Client: This site on a bacterial malate/L-lactate dehydrogenase mixes oily methionines and aromatic rings with charges of both signs. How does a minibinder cover such a surface without stranding a charge away from water?

The target is: MRHSPQEIFNTAARWLEATGSTPYEARVVADHLTNANLRGHDSHGVGMIAMYALYQKDGRLKSNTPARLVKDAGSILQFSGDRGYGQRVGFEATNAAIERAKQNGICMYTIANTCHLGRIGTYGEQCADAGMVSLHFVNVNQFDPLVAPYGGADARFGTNPFCCAIPAANNHGRFILDFATSIVAMGKTRVAFLAGKHFDEPVIIDRNGNETADPTPMWREPRAALMPMGRYKGAGLCFACELLAGLLSKGGTIADKHPRDGAIVNNMTSFVIDPAALCDLAWMKEEMDAMIDYVKASPQPNPENPVLMPGEIERIRTADREAHGVEISDGEWAAIIKTCRDAGVPESELQA

The starting binder is: DPFIEFVKNFDDDDVDVLSGNDDDEDSNEFQDEIMYKLMNAYDKAAASVASGGSSEDAALLEKAERYLRIAAAGGNALAKHFLAQR

Computed backbone of the complex, before any changes:
Amino acid sequence: MRHSPQEIFNTAARWLEATGSTPYEARVVADHLTNANLRGHDSHGVGMIAMYALYQKDGRLKSNTPARLVKDAGSILQFSGDRGYGQRVGFEATNAAIERAKQNGICMYTIANTCHLGRIGTYGEQCADAGMVSLHFVNVNQFDPLVAPYGGADARFGTNPFCCAIPAANNHGRFILDFATSIVAMGKTRVAFLAGKHFDEPVIIDRNGNETADPTPMWREPRAALMPMGRYKGAGLCFACELLAGLLSKGGTIADKHPRDGAIVNNMTSFVIDPAALCDLAWMKEEMDAMIDYVKASPQPNPENPVLMPGEIERIRTADREAHGVEISDGEWAAIIKTCRDAGVPESELQA
Amino acid sequence: DPFIEFVKNFDDDDVDVLSGNDDDEDSNEFQDEIMYKLMNAYDKAAASVASGGSSEDAALLEKAERYLRIAAAGGNALAKHFLAQR
């Protein structure tokens, strides 16, 4: 069934307030979740509240927890998330870094020990909408690993997203590159497994070291691992995300010397750059338009697979979903509503 | 055993995280991990019961099966597929 963005936002915000979040925290987190649904990243959308309710039950997620500045070294800001909502912590830390980059030309910032950051592209968009260039490197160190190193036969990394954001040019929107460093998402292996289908290329490595296009070993013992994207190149980027996020934040890596509590806990290392400190902005926008036009002029033999700039598909999905609503299965929506009801949201507020 | 420990701590309020796991490629990795653990706990407990296992293994099997059935009723595609094979 299709649900409006306003309905999704209101549902998430009501749950957050019912579980003790201030109106500010509720708005920031609900806005992030709604925007993830709008961009077609439903795995980071309103469905997350059931997971957050589970983490709150045992104290792994703490409401009303701001980004806490632990070090200010001029163009370096270091924050602790203190197991707060990552959407709030990320929003606040990113805003602080944007303001510092305006002052100094650049700000590196880190976040340690925040609960789930959600869609990393949101922080890239936040920077780009403020006229800033940004890079973001993320790890997950309390959840079990899913991705094998190149040459390995078992999982040693999370899916470790990377994000690069650049402000809009004159004729093209903002550039938002946001991807996990695994070759495929876990959900693609589920869909193929349920369909009895193989991938067109190997995406999984089994415990014997065999690369395979068969999704089955991800869903049976002994469990396989996802391959990194681009083989050794993406494995290297995945590893760089792990080290940059885990070391420079002081939040730690996924290494097994650390007990894991099973929550999605993120660390992030990011760089925010004011392009006005480097170049004439008019020239920069013209050069960016020229490069994008040049790339898009490549012959396109399949019109159903056009050349798209990173961030374009998310804008297309946002326009469609704003106009027509977001498809959420009746089973998932019922679980979201039950989560709200269990938190004490009045029945009058749960009716569409 | 991590699967056994997981199921022992999982309860009726937690099962809602499994509902609505549709065919969407962008589905929640958290749901997928919980499903993987429940399916494995079921299979391990079923094998133990079939070979003359303890009352603890029978209780674990019943708990895992109940949660898989609730997930399937809530639209979880992995749970539906898993139970259809049994």

Consultant: Each side chain has to suit its neighbours in both shape and charge. All the structures and outcomes we discuss are computed, not measured. We compare each mutant with the working design, the best so far, which changes only when a mutant scores above it.

Client: What happens with binder serine 19 to threonine, glycine 20 to tyrosine, phenylalanine 30 to leucine and aspartate 32 to proline?

Consultant: Predicted affinity is far lower, and the mutant cannot be placed reliably on the target. In the binder's third helix, Phe30 originally lies against target Met51, Leu54 and Tyr55, while Asp32 forms a salt bridge with target Arg190. Proline removes that charge and may distort the helix, but the leucine and the loop mutations could also contribute.

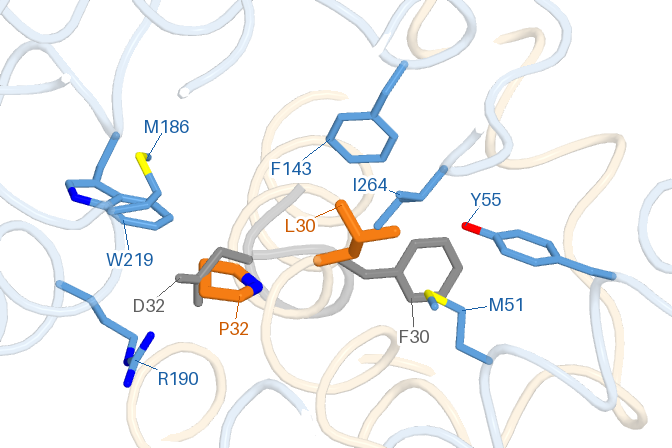
Phenylalanine 30 to leucine and aspartate 32 to proline, overlaid on the earlier pose near target Met51, Tyr55 and Arg190, with old side chains gray, new ones orange and target residues blue. Dashes in these pictures mark polar contacts in a single prediction; only those that persist from model to model count as bonds in the text.

Client: And aspartate 23 to alanine?

Consultant: It scores level with the working design. This loop aspartate only grazes target Val191 and Leu194, and alanine still brushes Val191, so the acid seems dispensable.

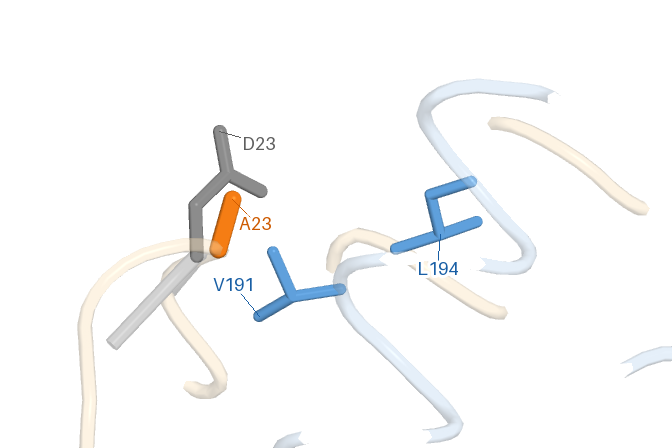
Aspartate 23 to alanine, beside target Val191 and Leu194.

Client: What about aspartate 16 to glutamate, asparagine 21 to aspartate, alanine 46 to glutamate and alanine 50 to serine?

Consultant: Predicted affinity hardly moves. Either acid at 16, in the second helix, pairs with target Lys338 while sitting near the like charge of target Asp342. Loop residue 21 trades its hydrogen bond to target Arg190 for contact with target Ser329. Binder positions 46 and 50 make no lasting contact.

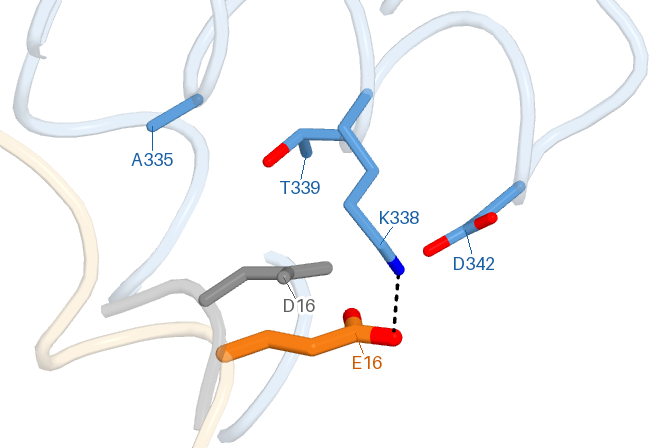
Aspartate 16 to glutamate, near target Lys338 and Asp342.

Client: Phenylalanine 30 to tyrosine, aspartate 32 to methionine, alanine 77 to serine and histidine 81 to methionine?

Consultant: That mutant scores below the working design. Tyr30 keeps the old ring's contacts and adds target Phe143, and in the fifth helix Ser77 and Met81 both rest on target Leu194. Met32 still lies against target Arg190 but cannot pair with its charge. That lost salt bridge is the likeliest cause, though it isn't isolated here.

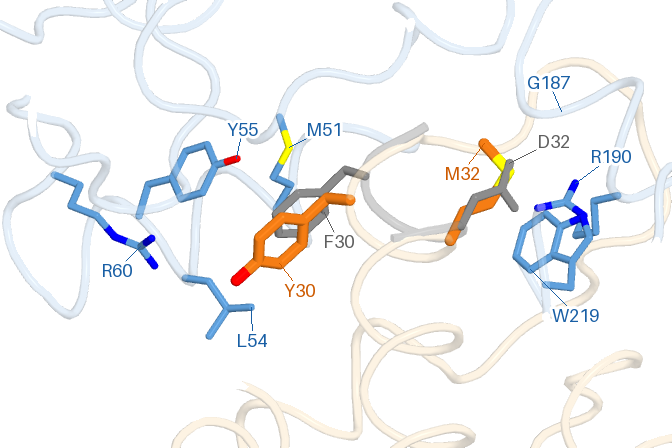
Phenylalanine 30 to tyrosine and aspartate 32 to methionine, with target Met51, Tyr55, Arg190 and Trp219.

Client: How about aspartate 22 to glutamate, glutamate 25 to arginine, phenylalanine 30 to isoleucine and glutamate 33 to aspartate?

Consultant: Predicted affinity is about the same. Ile30 holds target Met51 and Tyr55 and exchanges Leu54 for Ile264, suggesting that this oily patch accepts a nonaromatic side chain. Glu22 keeps a backbone hydrogen bond to target Arg190. Arg25 leaves target Lys188 and Asp33 loses the salt bridge to target Arg223, with no evident net cost.

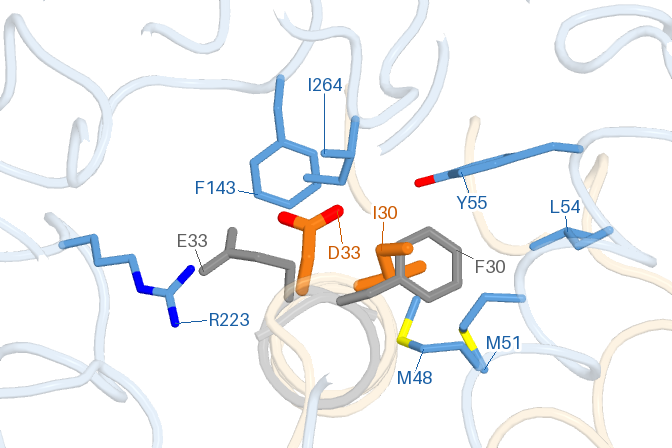
Phenylalanine 30 to isoleucine and glutamate 33 to aspartate, with target Met51, Tyr55, Phe143 and Arg223.

Client: Aspartate 14 to glutamate, aspartate 16 to tyrosine and glycine 53 to serine?

Consultant: The mutant scores on a par with the working design. Glu14 stays against target Leu54 and Tyr16 against target Lys338, while Ser53 has no stable partner. The salt bridges to target Lys57 and Lys338 disappear, so they may be worth little, as is common where water competes for the charges.

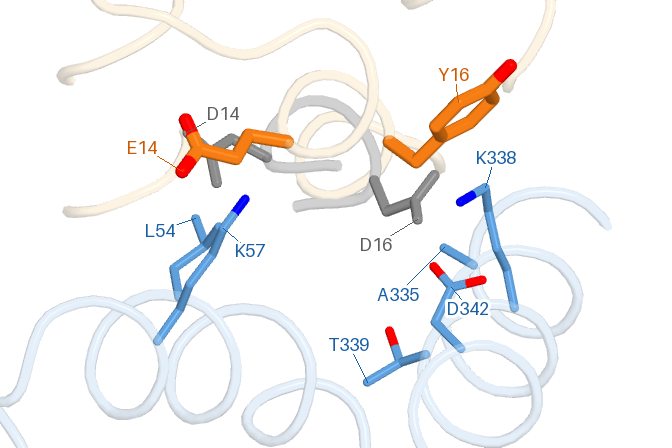
Aspartate 16 to tyrosine and aspartate 14 to glutamate, near target Leu54, Lys57 and Lys338.

Client: Suppose aspartate 16 to glutamate comes with valine 17 to leucine and alanine 59 to glutamate?

Consultant: There is no real change in predicted affinity. Glu16 keeps the salt bridge to target Lys338 and avoids target Asp342. The bulkier Leu17 retains target Leu54 but loses target Ala50, and Glu59, in the fourth helix, has no steady contact. Extra length seems to buy little here.

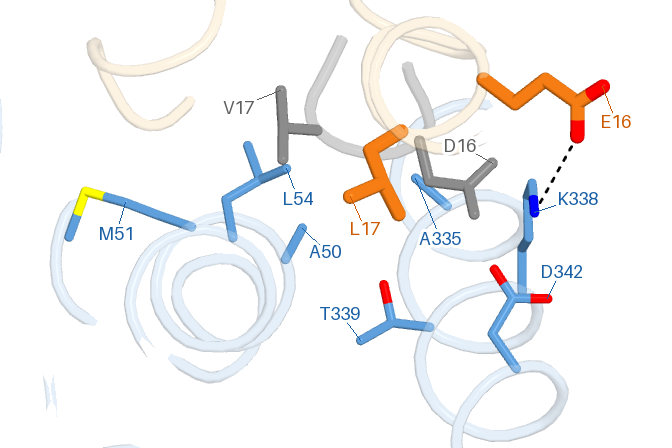
Valine 17 to leucine and aspartate 16 to glutamate, with target Ala50, Leu54 and Lys338.

Client: What does aspartate 22 to glycine do?

Consultant: It scores about even, so the starting sequence remains the working design. This loop residue keeps its backbone hydrogen bond to target Arg190, which evidently needs no side chain.

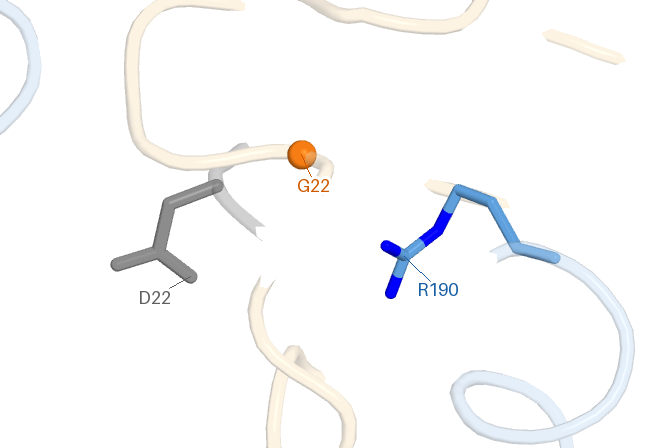
Aspartate 22 to glycine, beside target Arg190.

Client: Phenylalanine 3 to leucine, aspartate 26 to serine and alanine 59 to glutamate?

Consultant: Predicted affinity is higher, and this becomes the working design. Leu3, in the first helix, touches target Glu221 as phenylalanine does, and Glu59 still has no partner. Loop residue 26 gives up backbone hydrogen bonding with target Ser43, stays against it, and bonds to target Arg190 instead. Elsewhere, binder Tyr36 gains target Met218, and binder Asn40 gains target Trp219 and Arg220. Removing an acid near target Asp42 may help, but no single mutation can take the credit.

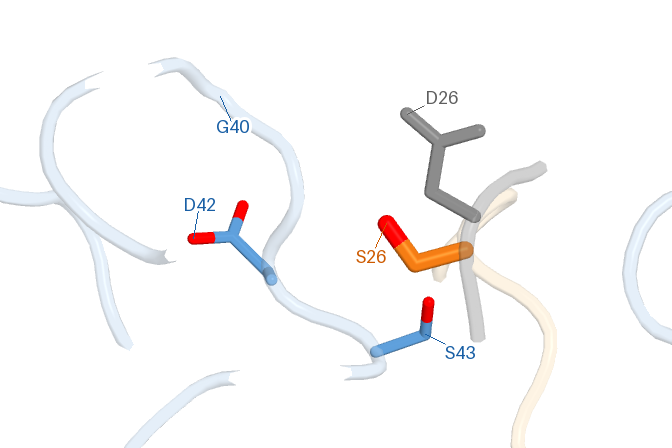
Aspartate 26 to serine, near target Gly40, Asp42 and Ser43.

Client: And aspartate 24 to asparagine?

Consultant: It scores level with the new working design. The amide keeps this loop position's backbone hydrogen bond to target Arg190 and removes a like charge near target Glu332, so that repulsion appears mild.

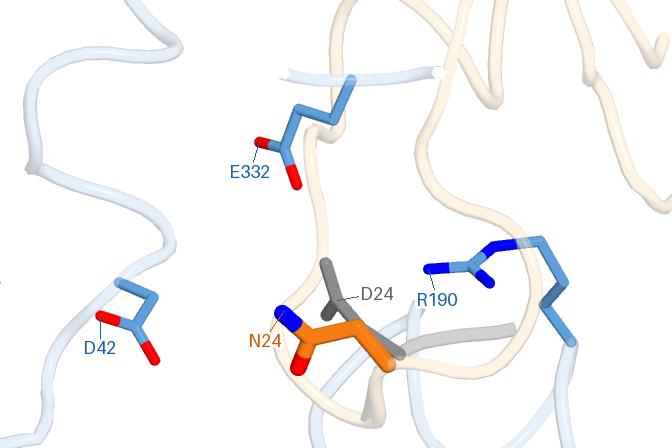
Aspartate 24 to asparagine, with target Asp42, Arg190 and Glu332.

Client: What about aspartate 24 to alanine instead?

Consultant: Predicted affinity again holds steady. Ala24 loses the bond to target Arg190 and only skims target Gly187 and Val191. Either that bond matters little, or shedding the charge offsets its loss.

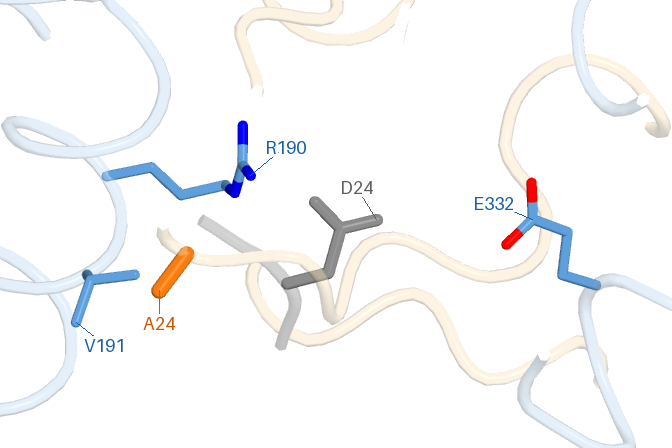
Aspartate 24 to alanine, with target Arg190, Val191 and Glu332.

Client: Aspartate 32 to alanine, by itself?

Consultant: This scores below the working design. Ala32 still touches target Trp219, but the salt bridge to target Arg190 is gone. Alanine suits helices well, so the missing carboxylate is the probable cause. That also fits the lower predicted affinity of the mutants carrying proline or methionine here.

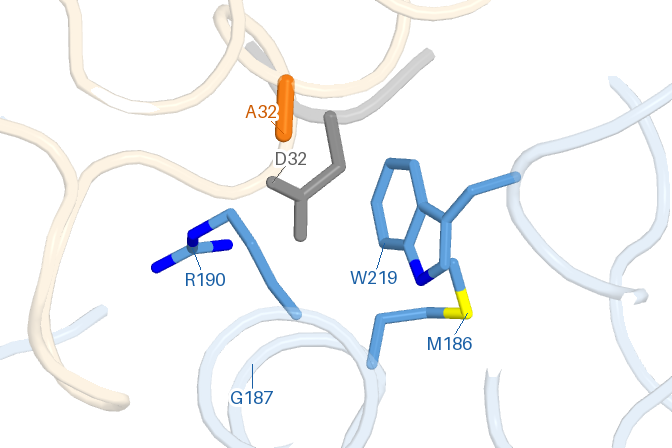
Aspartate 32 to alanine, among target Met186, Gly187, Arg190 and Trp219.

Client: How do glycine 20 to asparagine, glutamate 25 to aspartate and asparagine 40 to tyrosine fare?

Consultant: Predicted affinity is lower. Asn40, in the third helix, hydrogen bonds to the target backbone at Trp219 and Glu221, whereas tyrosine merely leans on Glu221. Binder Phe30 also loses target Leu54 and Tyr55. Asn20 remains peripheral and Asp25 keeps target Lys188, so I suspect the large ring replacing a compact amide, without excluding the loop mutations.

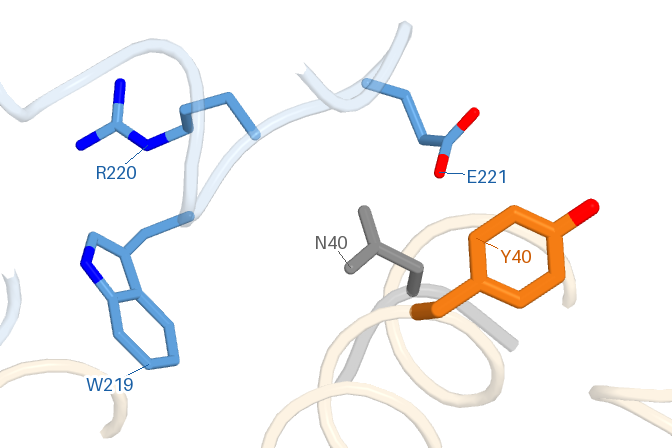
Asparagine 40 to tyrosine, beside target Trp219, Arg220 and Glu221.

Client: What follows from aspartate 14 to glutamine?

Consultant: It scores above the working design and is carried forward. Gln14 stays on target Leu54 and gives up the salt bridge to target Lys57, which binder Asp13 now lies against. The earlier Glu14 mutant also loses that bridge, yet gains nothing, so a neutral side chain may suit this very acidic stretch of the binder. The contacts alone don't settle it.

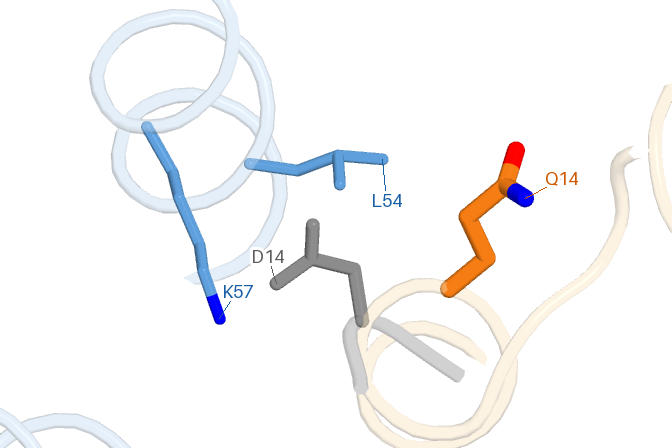
Aspartate 14 to glutamine, near target Leu54 and Lys57.

Client: Asparagine 21 to isoleucine, aspartate 24 to asparagine, glutamate 33 to aspartate and alanine 46 to lysine?

Consultant: Predicted affinity is higher, and all four enter the working design. Asn24 adds a hydrogen bond to target Glu332. The shorter Asp33 keeps target Phe143 and the Arg223 salt bridge while escaping the like charge of target Asp144. Ile21 only brushes target Arg190, Lys46 has no steady contact, and binder residues 28 to 30 pack more widely. Asn24 and Asp33 each appear in earlier mutants that score level, so the gain may depend on the combination.

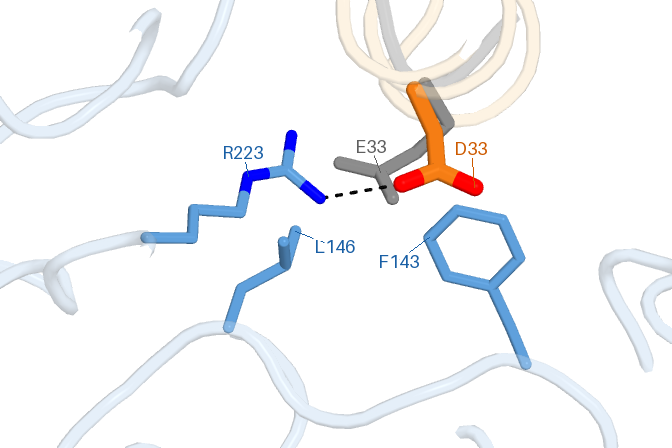
Glutamate 33 to aspartate, with target Phe143, Leu146 and Arg223.

Client: And glutamate 25 to aspartate, aspartate 33 to glutamate, tyrosine 36 to glutamate and leucine 78 to methionine?

Consultant: The mutant scores below the working design. Tyr36, in the third helix, spreads along the target loop from Met218 to Arg223, hydrogen bonding to Glu221 and the Arg223 backbone. Glutamate covers less, loses those bonds and puts a negative charge beside target Glu221, plausibly the main cost. However, Glu33 also loses its salt bridge and Asp25 loosens from target Lys188. Met78 keeps the leucine's contacts.

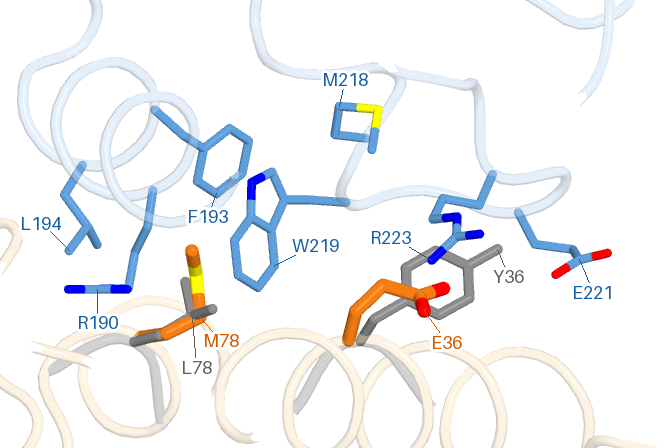
Tyrosine 36 to glutamate and leucine 78 to methionine, with target Phe193, Trp219, Glu221 and Arg223.

Client: Which design comes out best?

Consultant: The working design carrying Leu3, Gln14, Ile21, Asn24, Ser26, Asp33, Lys46 and Glu59. Its predicted affinity is far higher than the starting binder's, and its interface is modelled with confidence.

Its sequence is: DPLIEFVKNFDDDQVDVLSGIDDNESSNEFQDDIMYKLMNAYDKAKASVASGGSSEDAELLEKAERYLRIAAAGGNALAKHFLAQR

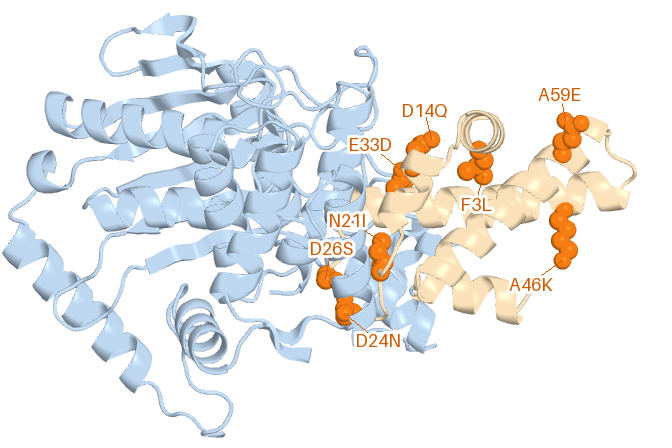
The final complex, with the target pale blue, the binder pale orange and side chains that differ from the start as orange spheres.

Client: So what does this target want from a binder?

Consultant: The predictions favor an interface carried by the binder's third helix. Position 32 wants aspartate to pair with target Arg190, the requirement best supported by a single mutation. Evidence from combined mutations points to a large hydrophobic side chain at 30 against target Met51 and Tyr55, a short acid at 33 near target Arg223, and tyrosine at 36 and asparagine at 40 along the target's Trp219 loop. Binder Leu78 adds hydrophobic cover over target Phe193 and Leu194.

Around that core, the predictions favor neutral polar residues at binder position 14 and, less certainly, at 24 and 26, while 16, 22 and 23 tolerate change. They argue against removing the acid at 32, and probably against proline in that helix, a bulky ring at 40, or an acid at 36 facing target Glu221.